# An antibody Fv against a TPM domain-containing protein

The target, a TPM domain-containing protein from Flavobacteriaceae: MSGLRDYLTKADEEEIVLAITQAEKNTSGEIRVHVETTSKKAPYERAQEVFFELGIDKTTARNGVLFYICTNSKAFVILGDQGIDEKVKVDNFWEGTKELVINHFRQGLFKEGLIYGILKAGAQLKVHFPSTEENKNELPNEISKA

The starting Fv: VH: QVQLQESGPGLVKPSETLSLTCTVSGFPIMEDNWHWVRQAPGKGLEWLGVIPRSGSTHYNTPFTSRLTISVDTSKNQFSLKLSSVTAADTAVYYCARLISSDGAHWGQGTLVTVSS VL: EIVLTQSPDFQSVTPKEKVTITCRASQSVPFLLHWYQQKPDQSPKLLIKHISTLLSGIPSRFSGSGSGTDFTLTINSLEAEDAATYYCQQDNGFPYTFGQGTKLEIK

Folding the sequences together gives this model.
Amino acid sequence: MSGLRDYLTKADEEEIVLAITQAEKNTSGEIRVHVETTSKKAPYERAQEVFFELGIDKTTARNGVLFYICTNSKAFVILGDQGIDEKVKVDNFWEGTKELVINHFRQGLFKEGLIYGILKAGAQLKVHFPSTEENKNELPNEISKA
Amino acid sequence: QVQLQESGPGLVKPSETLSLTCTVSGFPIMEDNWHWVRQAPGKGLEWLGVIPRSGSTHYNTPFTSRLTISVDTSKNQFSLKLSSVTAADTAVYYCARLISSDGAHWGQGTLVTVSS
Amino acid sequence: EIVLTQSPDFQSVTPKEKVTITCRASQSVPFLLHWYQQKPDQSPKLLIKHISTLLSGIPSRFSGSGSGTDFTLTINSLEAEDAATYYCQQDNGFPYTFGQGTKLEIK
Repeated sequence: MSGLRDYLTKADEEEIVLAITQAEKNTSGEIRVHVETTSKKAPYERAQEVFFELGIDKTTARNGVLFYICTNSKAFVILGDQGIDEKVKVDNFWEGTKELVINHFRQGLFKEGLIYGILKAGAQLKVHFPSTEENKNELPNEISKA
Repeated sequence: QVQLQESGPGLVKPSETLSLTCTVSGFPIMEDNWHWVRQAPGKGLEWLGVIPRSGSTHYNTPFTSRLTISVDTSKNQFSLKLSSVTAADTAVYYCARLISSDGAHWGQGTLVTVSS
Repeated sequence: EIVLTQSPDFQSVTPKEKVTITCRASQSVPFLLHWYQQKPDQSPKLLIKHISTLLSGIPSRFSGSGSGTDFTLTINSLEAEDAATYYCQQDNGFPYTFGQGTKLEIK
């Protein structure tokens, strides 16, 4: 936890969870954040493991999204489930969100990068998976940690 | 409610240092990023810089050699110092918390005139 | 640096008409584009954040849209109280920048 606390305070985590709640308000898409200090695996490979360990593939519309962060390697990965790929039919759907987050991280704005990335992802999901106001949360909003 | 209030001298002589303080109420200053923005009379808004929670300040390019933004956590305040001022630095100076979960928060602004 | 160029600089408009203000960015702004309203002798007031999200208390006649480099603020039925100067602003990366402003007046 000490390495994670160099980047996120407890109050920061609460703000990020609120951002997830806000982002999910207008979409049936589900967003999870996983933060870990170290990993021996390449970031994309590790993000895939976490995606399935957290059950992000278990939403009804296959529209779950993982924000994966490894703080020591300064790695950031976004993985969306296949329901998103089928609806959007483009290869670079997350690139703008990824660049936004990485730019903020590079400027020392770690909490802000996550919050803005999460809110942007919610806006992107709203276009393809609009919610009818149902409070049907299929995944936990709490930050997953390792 | 978060409130911001600018304070400092309204008149500064050319070549001297313009010094302003922003007092933040209703929010811990160490928990967000704090900005200075100015507006010359009849002109548009100009972003000056930010002191983020991390402490790594960023300044707009024309000001990198003259501008210092700092924080005093014991007083819940952040400050602006702009050295070697000229008449071109005459403006209304705003302190701001630009974007947050509940919107933007701006001080009322304080006019600083640079005149001999 | 991302330069924001607004159009028009000035517009005189009749009440109840639709007003469109554009903001063009010198490079792509993926999300963090905002609109402010400023009345004489007042601080700027945030109307719209993140391209299209209307702040609480802002009348529904205001809307924002756009993507990439081209963004629009729309006032669907202008009211006299909407006479003000409007600014777009980006915080995608430092330095943060504002457009030069668009002044709206009532005919």

The site is largely helical. Target Leu100, Tyr116, Leu119 and Lys120 meet the antibody's light chain, Asp12 and Glu112 meet its heavy chain, and both chains approach the stretch from Gln107 to Leu109. Antibody residues are labelled heavy or light and numbered sequentially along each chain. None of these binders has been made or assayed; structures and binding effects alike are predictions. Each mutant is built on the best design so far, the working design, and compared with it.

## The light-chain loops and the heavy-chain contacts

The first mutant changes light phenylalanine 31 to tyrosine and light asparagine 92 to histidine. The phenylalanine rests on target Leu100, Leu119 and Lys120, while the asparagine grazes Asn103 and His104. With both mutations in place, the Fv is predicted to bind worse. No reliable pose emerges to show which is responsible.

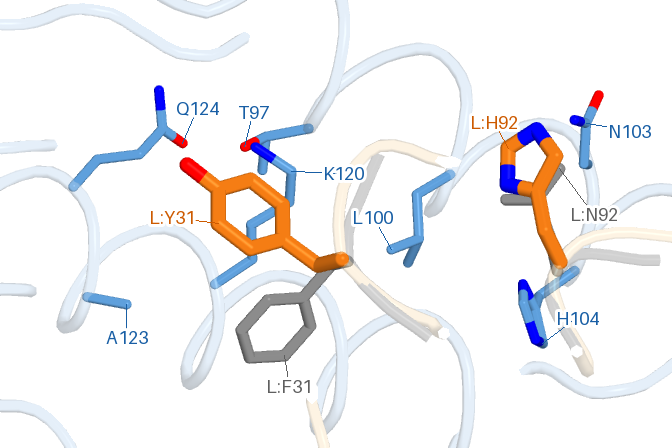
Light Tyr31 and His92 overlaid on the earlier pose near target Leu100 and His104, with old side chains gray, new ones orange and target residues blue. The close-ups each come from a single predicted structure, whose polar contacts are dashed; the text follows the consensus of the predictions, so the two can differ.

Heavy proline 52 to leucine comes with light glycine 93 to glutamine. The old residues just reach target Leu109 and Gln107, respectively. The pair is predicted to be strongly beneficial and enters the working design. Heavy Leu52 lies against target Gly108 and Leu109, light Gln93 still only grazes Gln107, and the light Phe94 backbone gains a hydrogen bond to that glutamine. Better nonpolar coverage of the target loop is a likely reason, though neither mutation is tried alone.

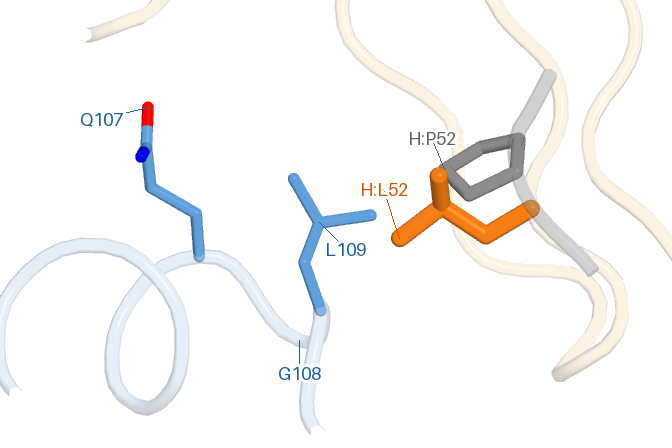
Heavy proline 52 to leucine, beside target Gly108 and Leu109.

Heavy asparagine 33 to histidine accompanies heavy arginine 53 to serine. The asparagine hydrogen-bonds to target Glu112; the arginine, though near target Lys111, forms a salt bridge with Asp12 and a hydrogen bond to the Tyr7 backbone. This variant is expected to bind far less tightly. Its pose is uncertain, but the loss of polar anchors may be the cause.

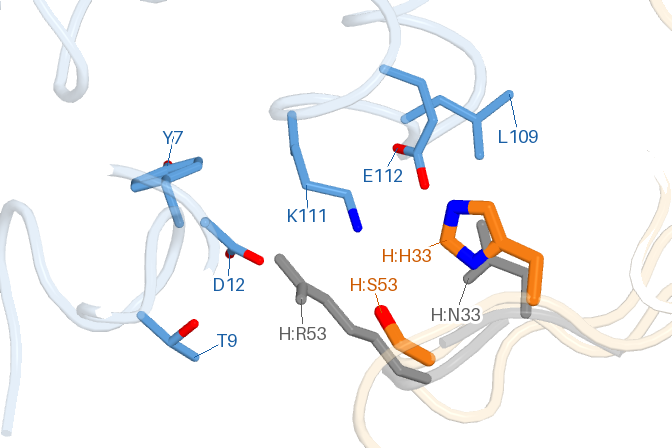
Heavy His33 and Ser53 overlaid on the earlier pose near target Asp12 and Glu112.

Heavy leucine 52 to tyrosine alters the side chain covering target Gly108 and Leu109. With tyrosine there, predicted binding is far worse, and the Fv cannot be placed reliably. The ring may be too large to fit against the loop.

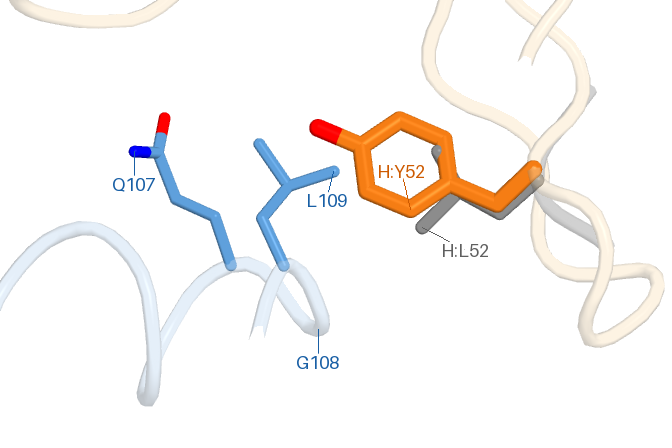
Heavy Tyr52 overlaid on the earlier pose near target Gly108 and Leu109.

Heavy arginine 53 to tyrosine replaces the partner of target Asp12, and light tyrosine 96 to tryptophan enlarges a ring that skims target Leu109. Together they are predicted to be severely detrimental. No dependable pose results; lost charge, added bulk or both could be responsible.

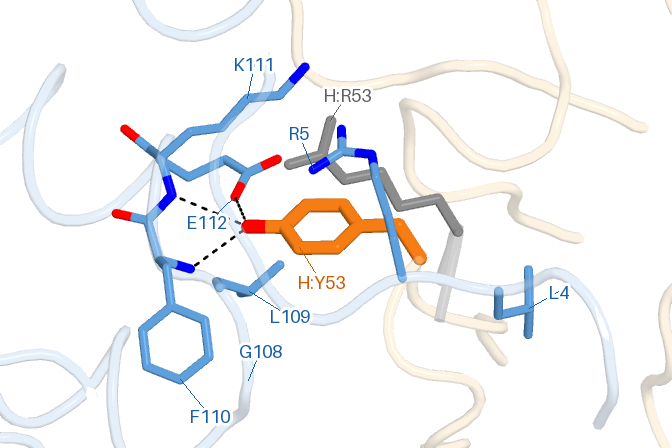
Heavy arginine 53 to tyrosine, with target Arg5, Lys111 and Glu112.

## Light CDR3 and its surroundings

Light aspartate 91 to serine is paired with light asparagine 92 to phenylalanine. The aspartate's backbone hydrogen-bonds to target His104, and the asparagine brushes Leu100, His104 and Gln107. This variant is expected to bind more tightly and becomes the working design. Light Ser91 only grazes target His104, but light Phe92 settles on Glu99, Leu100 and Asn103. Heavy His58, light Pro30 and light His50 also gain packing against target Gln107, Gly96 and Tyr116, respectively. The broader contact probably outweighs the lost hydrogen bond.

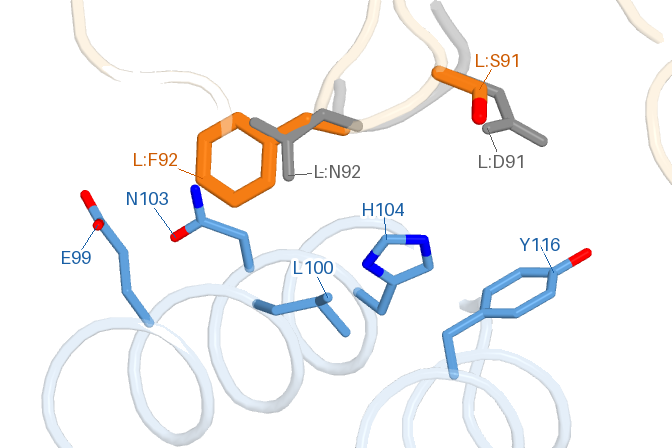
The mutations to light Ser91 and Phe92, beside target Glu99, Leu100, Asn103 and His104.

Heavy glutamate 31 to aspartate shortens a residue at the edge of target Lys111, while light phenylalanine 92 to glycine removes the ring from Glu99, Leu100 and Asn103. With these in place, modelled binding is far worse and the pose unresolved. Lost packing and a more flexible loop are plausible causes, although the heavy mutation may contribute.

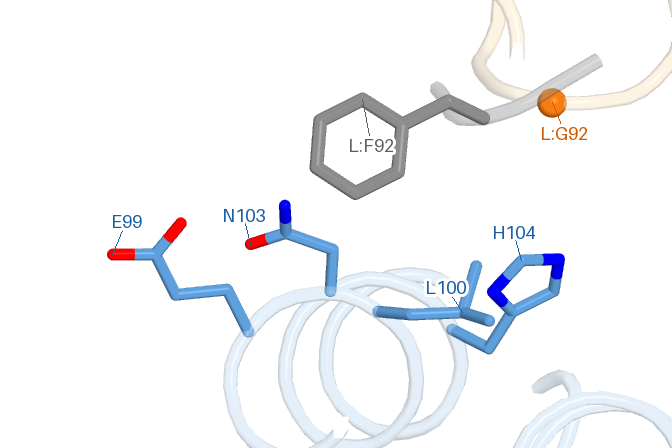
Light phenylalanine 92 to glycine, with target Glu99, Leu100 and Asn103.

Light tyrosine 96 to glycine removes a side chain in marginal contact with target Leu109. The mutation is predicted to be detrimental. Glycine makes no lasting target contact, but so small a loss hardly explains the result; the ring may support neighbouring antibody loops.

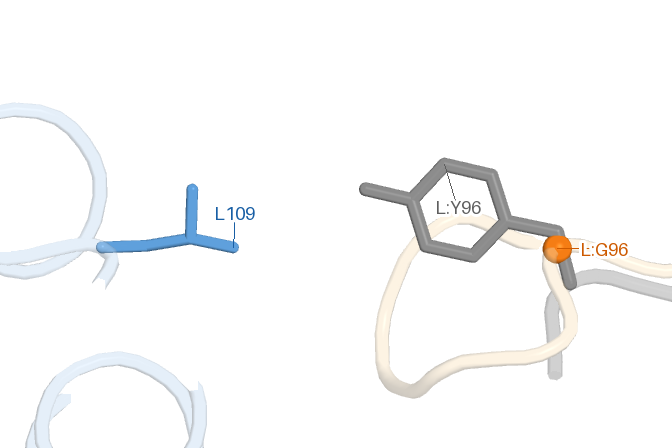
Light tyrosine 96 to glycine, near target Leu109.

In CDR1, light proline 30 to alanine joins light phenylalanine 31 to aspartate. The proline lies on target Gly96 and Lys120, the phenylalanine on Leu100, Leu119 and Lys120. The variant is expected to bind less tightly. Neither new residue keeps a steady contact, and heavy Ile99 loses its backbone hydrogen bond to target Tyr116. A small side chain and a carboxylate probably cover this leucine-rich surface poorly.

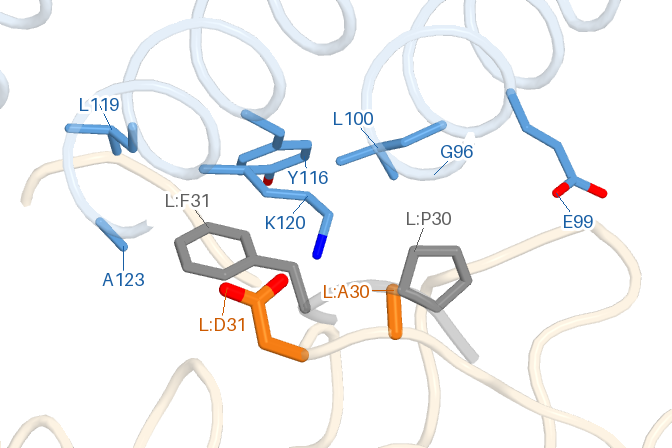
The mutations to light Ala30 and Asp31, with target Gly96, Leu100, Leu119 and Lys120.

Light phenylalanine 92 to serine changes only the residue lying on target Glu99, Leu100 and Asn103. With serine there, the Fv is predicted to bind worse. Serine merely brushes target His104, and light Pro30 loses its packing against Gly96. This suggests that the ring itself matters, both for covering the helix and for seating the adjacent loop.

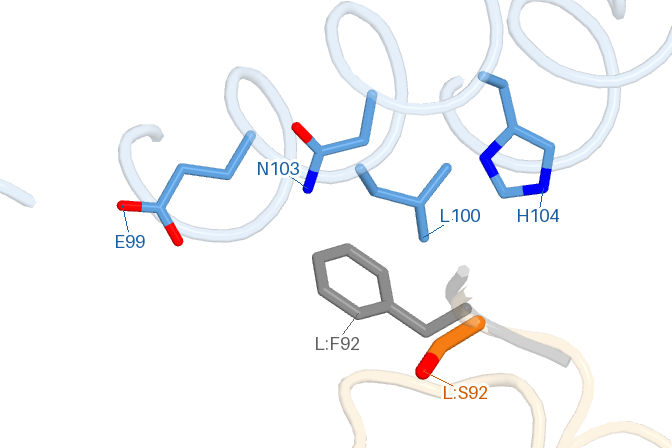
Light phenylalanine 92 to serine, with target Leu100, Asn103 and His104.

Light phenylalanine 92 to serine is next combined with heavy asparagine 33 to phenylalanine, which replaces the hydrogen-bond partner of target Glu112. The combination is predicted to be severely detrimental and yields no trustworthy pose. Since serine alone costs less, a bulky nonpolar ring seems ill suited to heavy position 33.

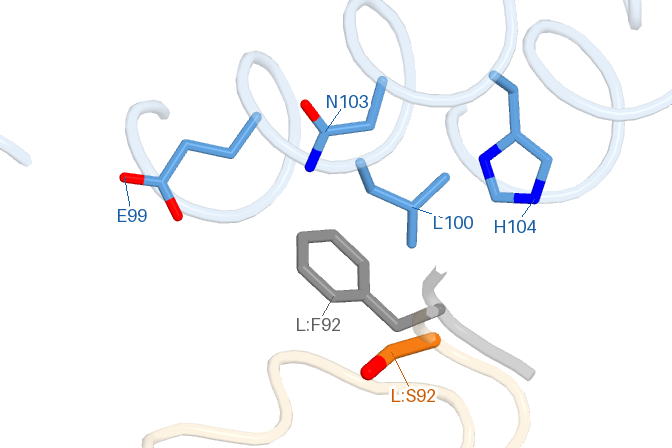
Light phenylalanine 92 to serine in the double mutant, with target Glu99, Leu100 and Asn103.

## Around target Gln107

Heavy isoleucine 99 to leucine comes with light phenylalanine 94 to leucine. Their backbones hydrogen-bond to target Tyr116 and Gln107, respectively, and the ring rests on Gln107 and Leu109. This variant is expected to bind less tightly. The leucines keep these contacts, but the pose shifts and light Pro30 no longer sits against target Gly96. Side-chain shape may therefore affect how the whole Fv is seated.

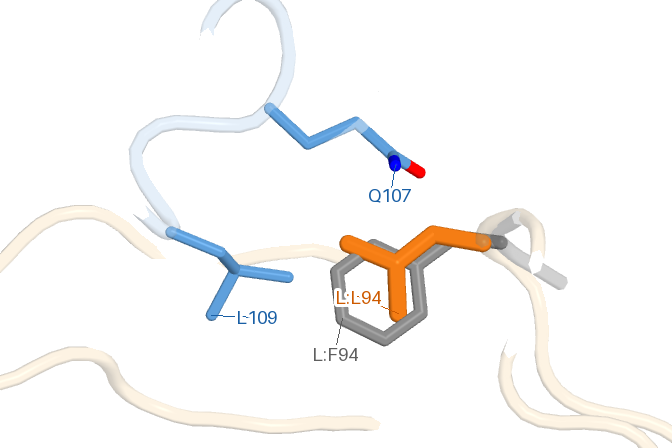
Light phenylalanine 94 to leucine, beside target Gln107 and Leu109.

Heavy histidine 58 to serine accompanies light phenylalanine 92 to leucine. The histidine lies against target Gln107 and hydrogen-bonds to its backbone; the phenylalanine covers Glu99, Leu100 and Asn103. With both rings replaced, predicted binding is far worse. The smaller residues may fall short of the target, but no reliable pose confirms this, and their effects cannot be separated.

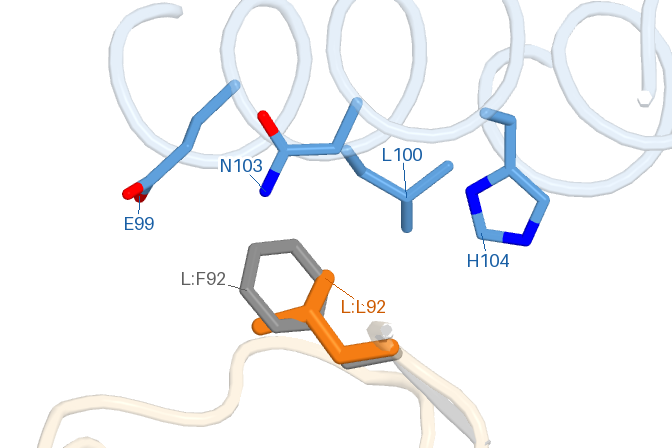
Light Leu92 overlaid on the earlier pose near target Glu99, Leu100 and Asn103.

## Light CDR1 and heavy CDR2

Light leucine 32 to phenylalanine enlarges a residue set against target Leu100 and Tyr116. The mutation is predicted to be severely detrimental, leaving the pose undetermined. Both side chains are nonpolar, so size or shape is the likely difficulty.

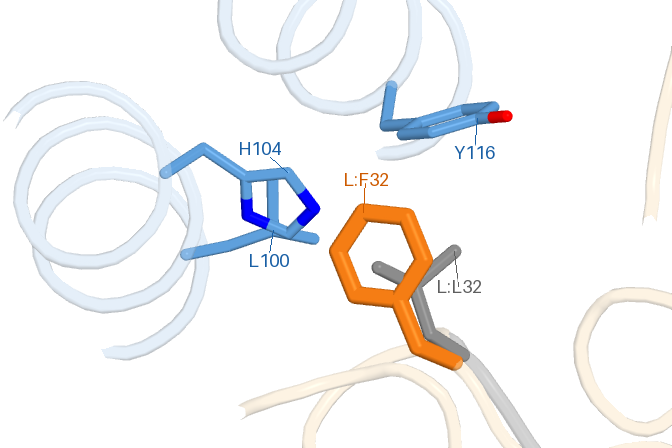
Light Phe32 overlaid on the earlier pose near target Leu100 and Tyr116.

Heavy arginine 53 to serine is now paired with light glutamine 93 to methionine. The arginine bridges to target Asp12, while the glutamine skims Asn103 and Gln107. The variant is expected to bind far less tightly. Serine finds no steady partner, methionine only grazes target Gln107, the pose shifts, and heavy Ile99 loses its hydrogen bond to Tyr116. The missing salt bridge is the likelier cause, though it is not isolated.

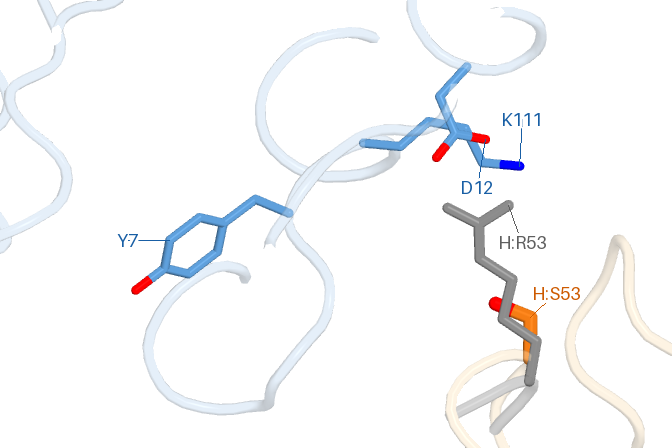
Heavy arginine 53 to serine, with target Tyr7, Asp12 and Lys111.

Light proline 30 to tyrosine changes the residue resting on target Gly96 and Lys120. With tyrosine in place, the Fv is predicted to bind better, and the mutation is kept. The ring retains both contacts, extends over target Glu99 and Leu100, and hydrogen-bonds to Glu99. Light Phe31 trades target Leu100 and Leu119 for Tyr116, light Phe92 gains a backbone hydrogen bond to Gln107, and heavy Ile99 loses its bond to Tyr116. The tyrosine's reach and polar tip probably more than repay these losses.

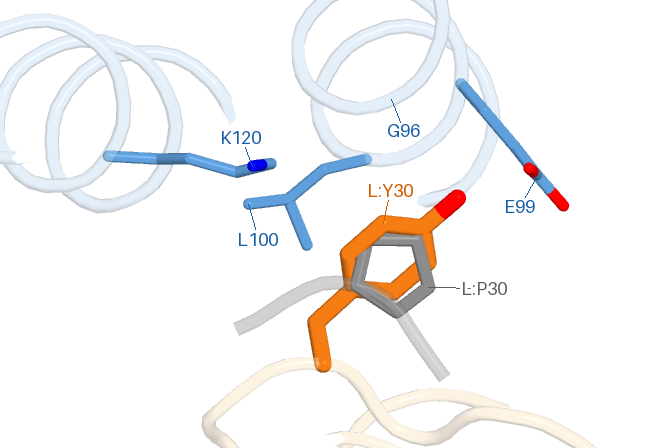
Light proline 30 to tyrosine, beside target Gly96, Glu99, Leu100 and Lys120.

## The whole interface

The best design of the series carries heavy Leu52 and light Tyr30, Ser91, Phe92 and Gln93. It is predicted to bind far better than the start, with a confidently modelled interface.

Its sequence: VH: QVQLQESGPGLVKPSETLSLTCTVSGFPIMEDNWHWVRQAPGKGLEWLGVILRSGSTHYNTPFTSRLTISVDTSKNQFSLKLSSVTAADTAVYYCARLISSDGAHWGQGTLVTVSS VL: EIVLTQSPDFQSVTPKEKVTITCRASQSVYFLLHWYQQKPDQSPKLLIKHISTLLSGIPSRFSGSGSGTDFTLTINSLEAEDAATYYCQQSFQFPYTFGQGTKLEIK

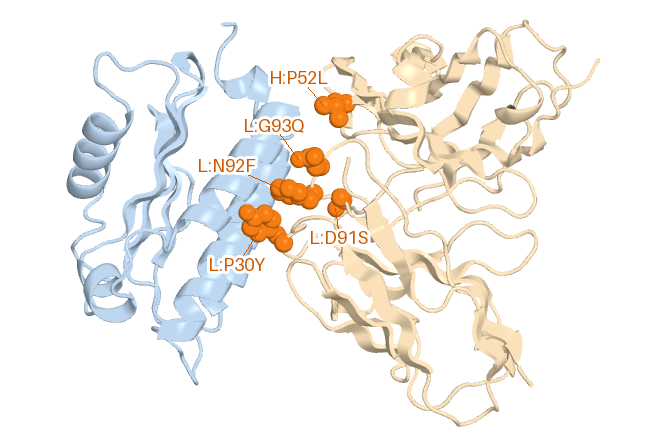
The final complex, with the target pale blue, the Fv pale orange and side chains that differ from the start as orange spheres.

On the target's helices, the predictions favor aromatic light-chain residues: Tyr30 and Phe92 around target Leu100, and Phe31 beside the smaller light Leu32 on target Tyr116. From target Gln107 to Leu109, they favor light Phe94, heavy His58 and a medium-sized aliphatic residue, leucine, at heavy position 52. The target's acids appear to want polar partners, heavy Arg53 for Asp12 and heavy Asn33 for Glu112. Support for light Phe31 and Phe94 and for heavy Asn33, Arg53 and His58 comes only from paired mutations.

The predictions disfavor tyrosine at heavy position 52, phenylalanine at light position 32, small residues at light positions 92 and 96, and combinations that remove the polar anchors or put a carboxylate on the leucine-rich patch. Added bulk seems to help only where the surface leaves room for it.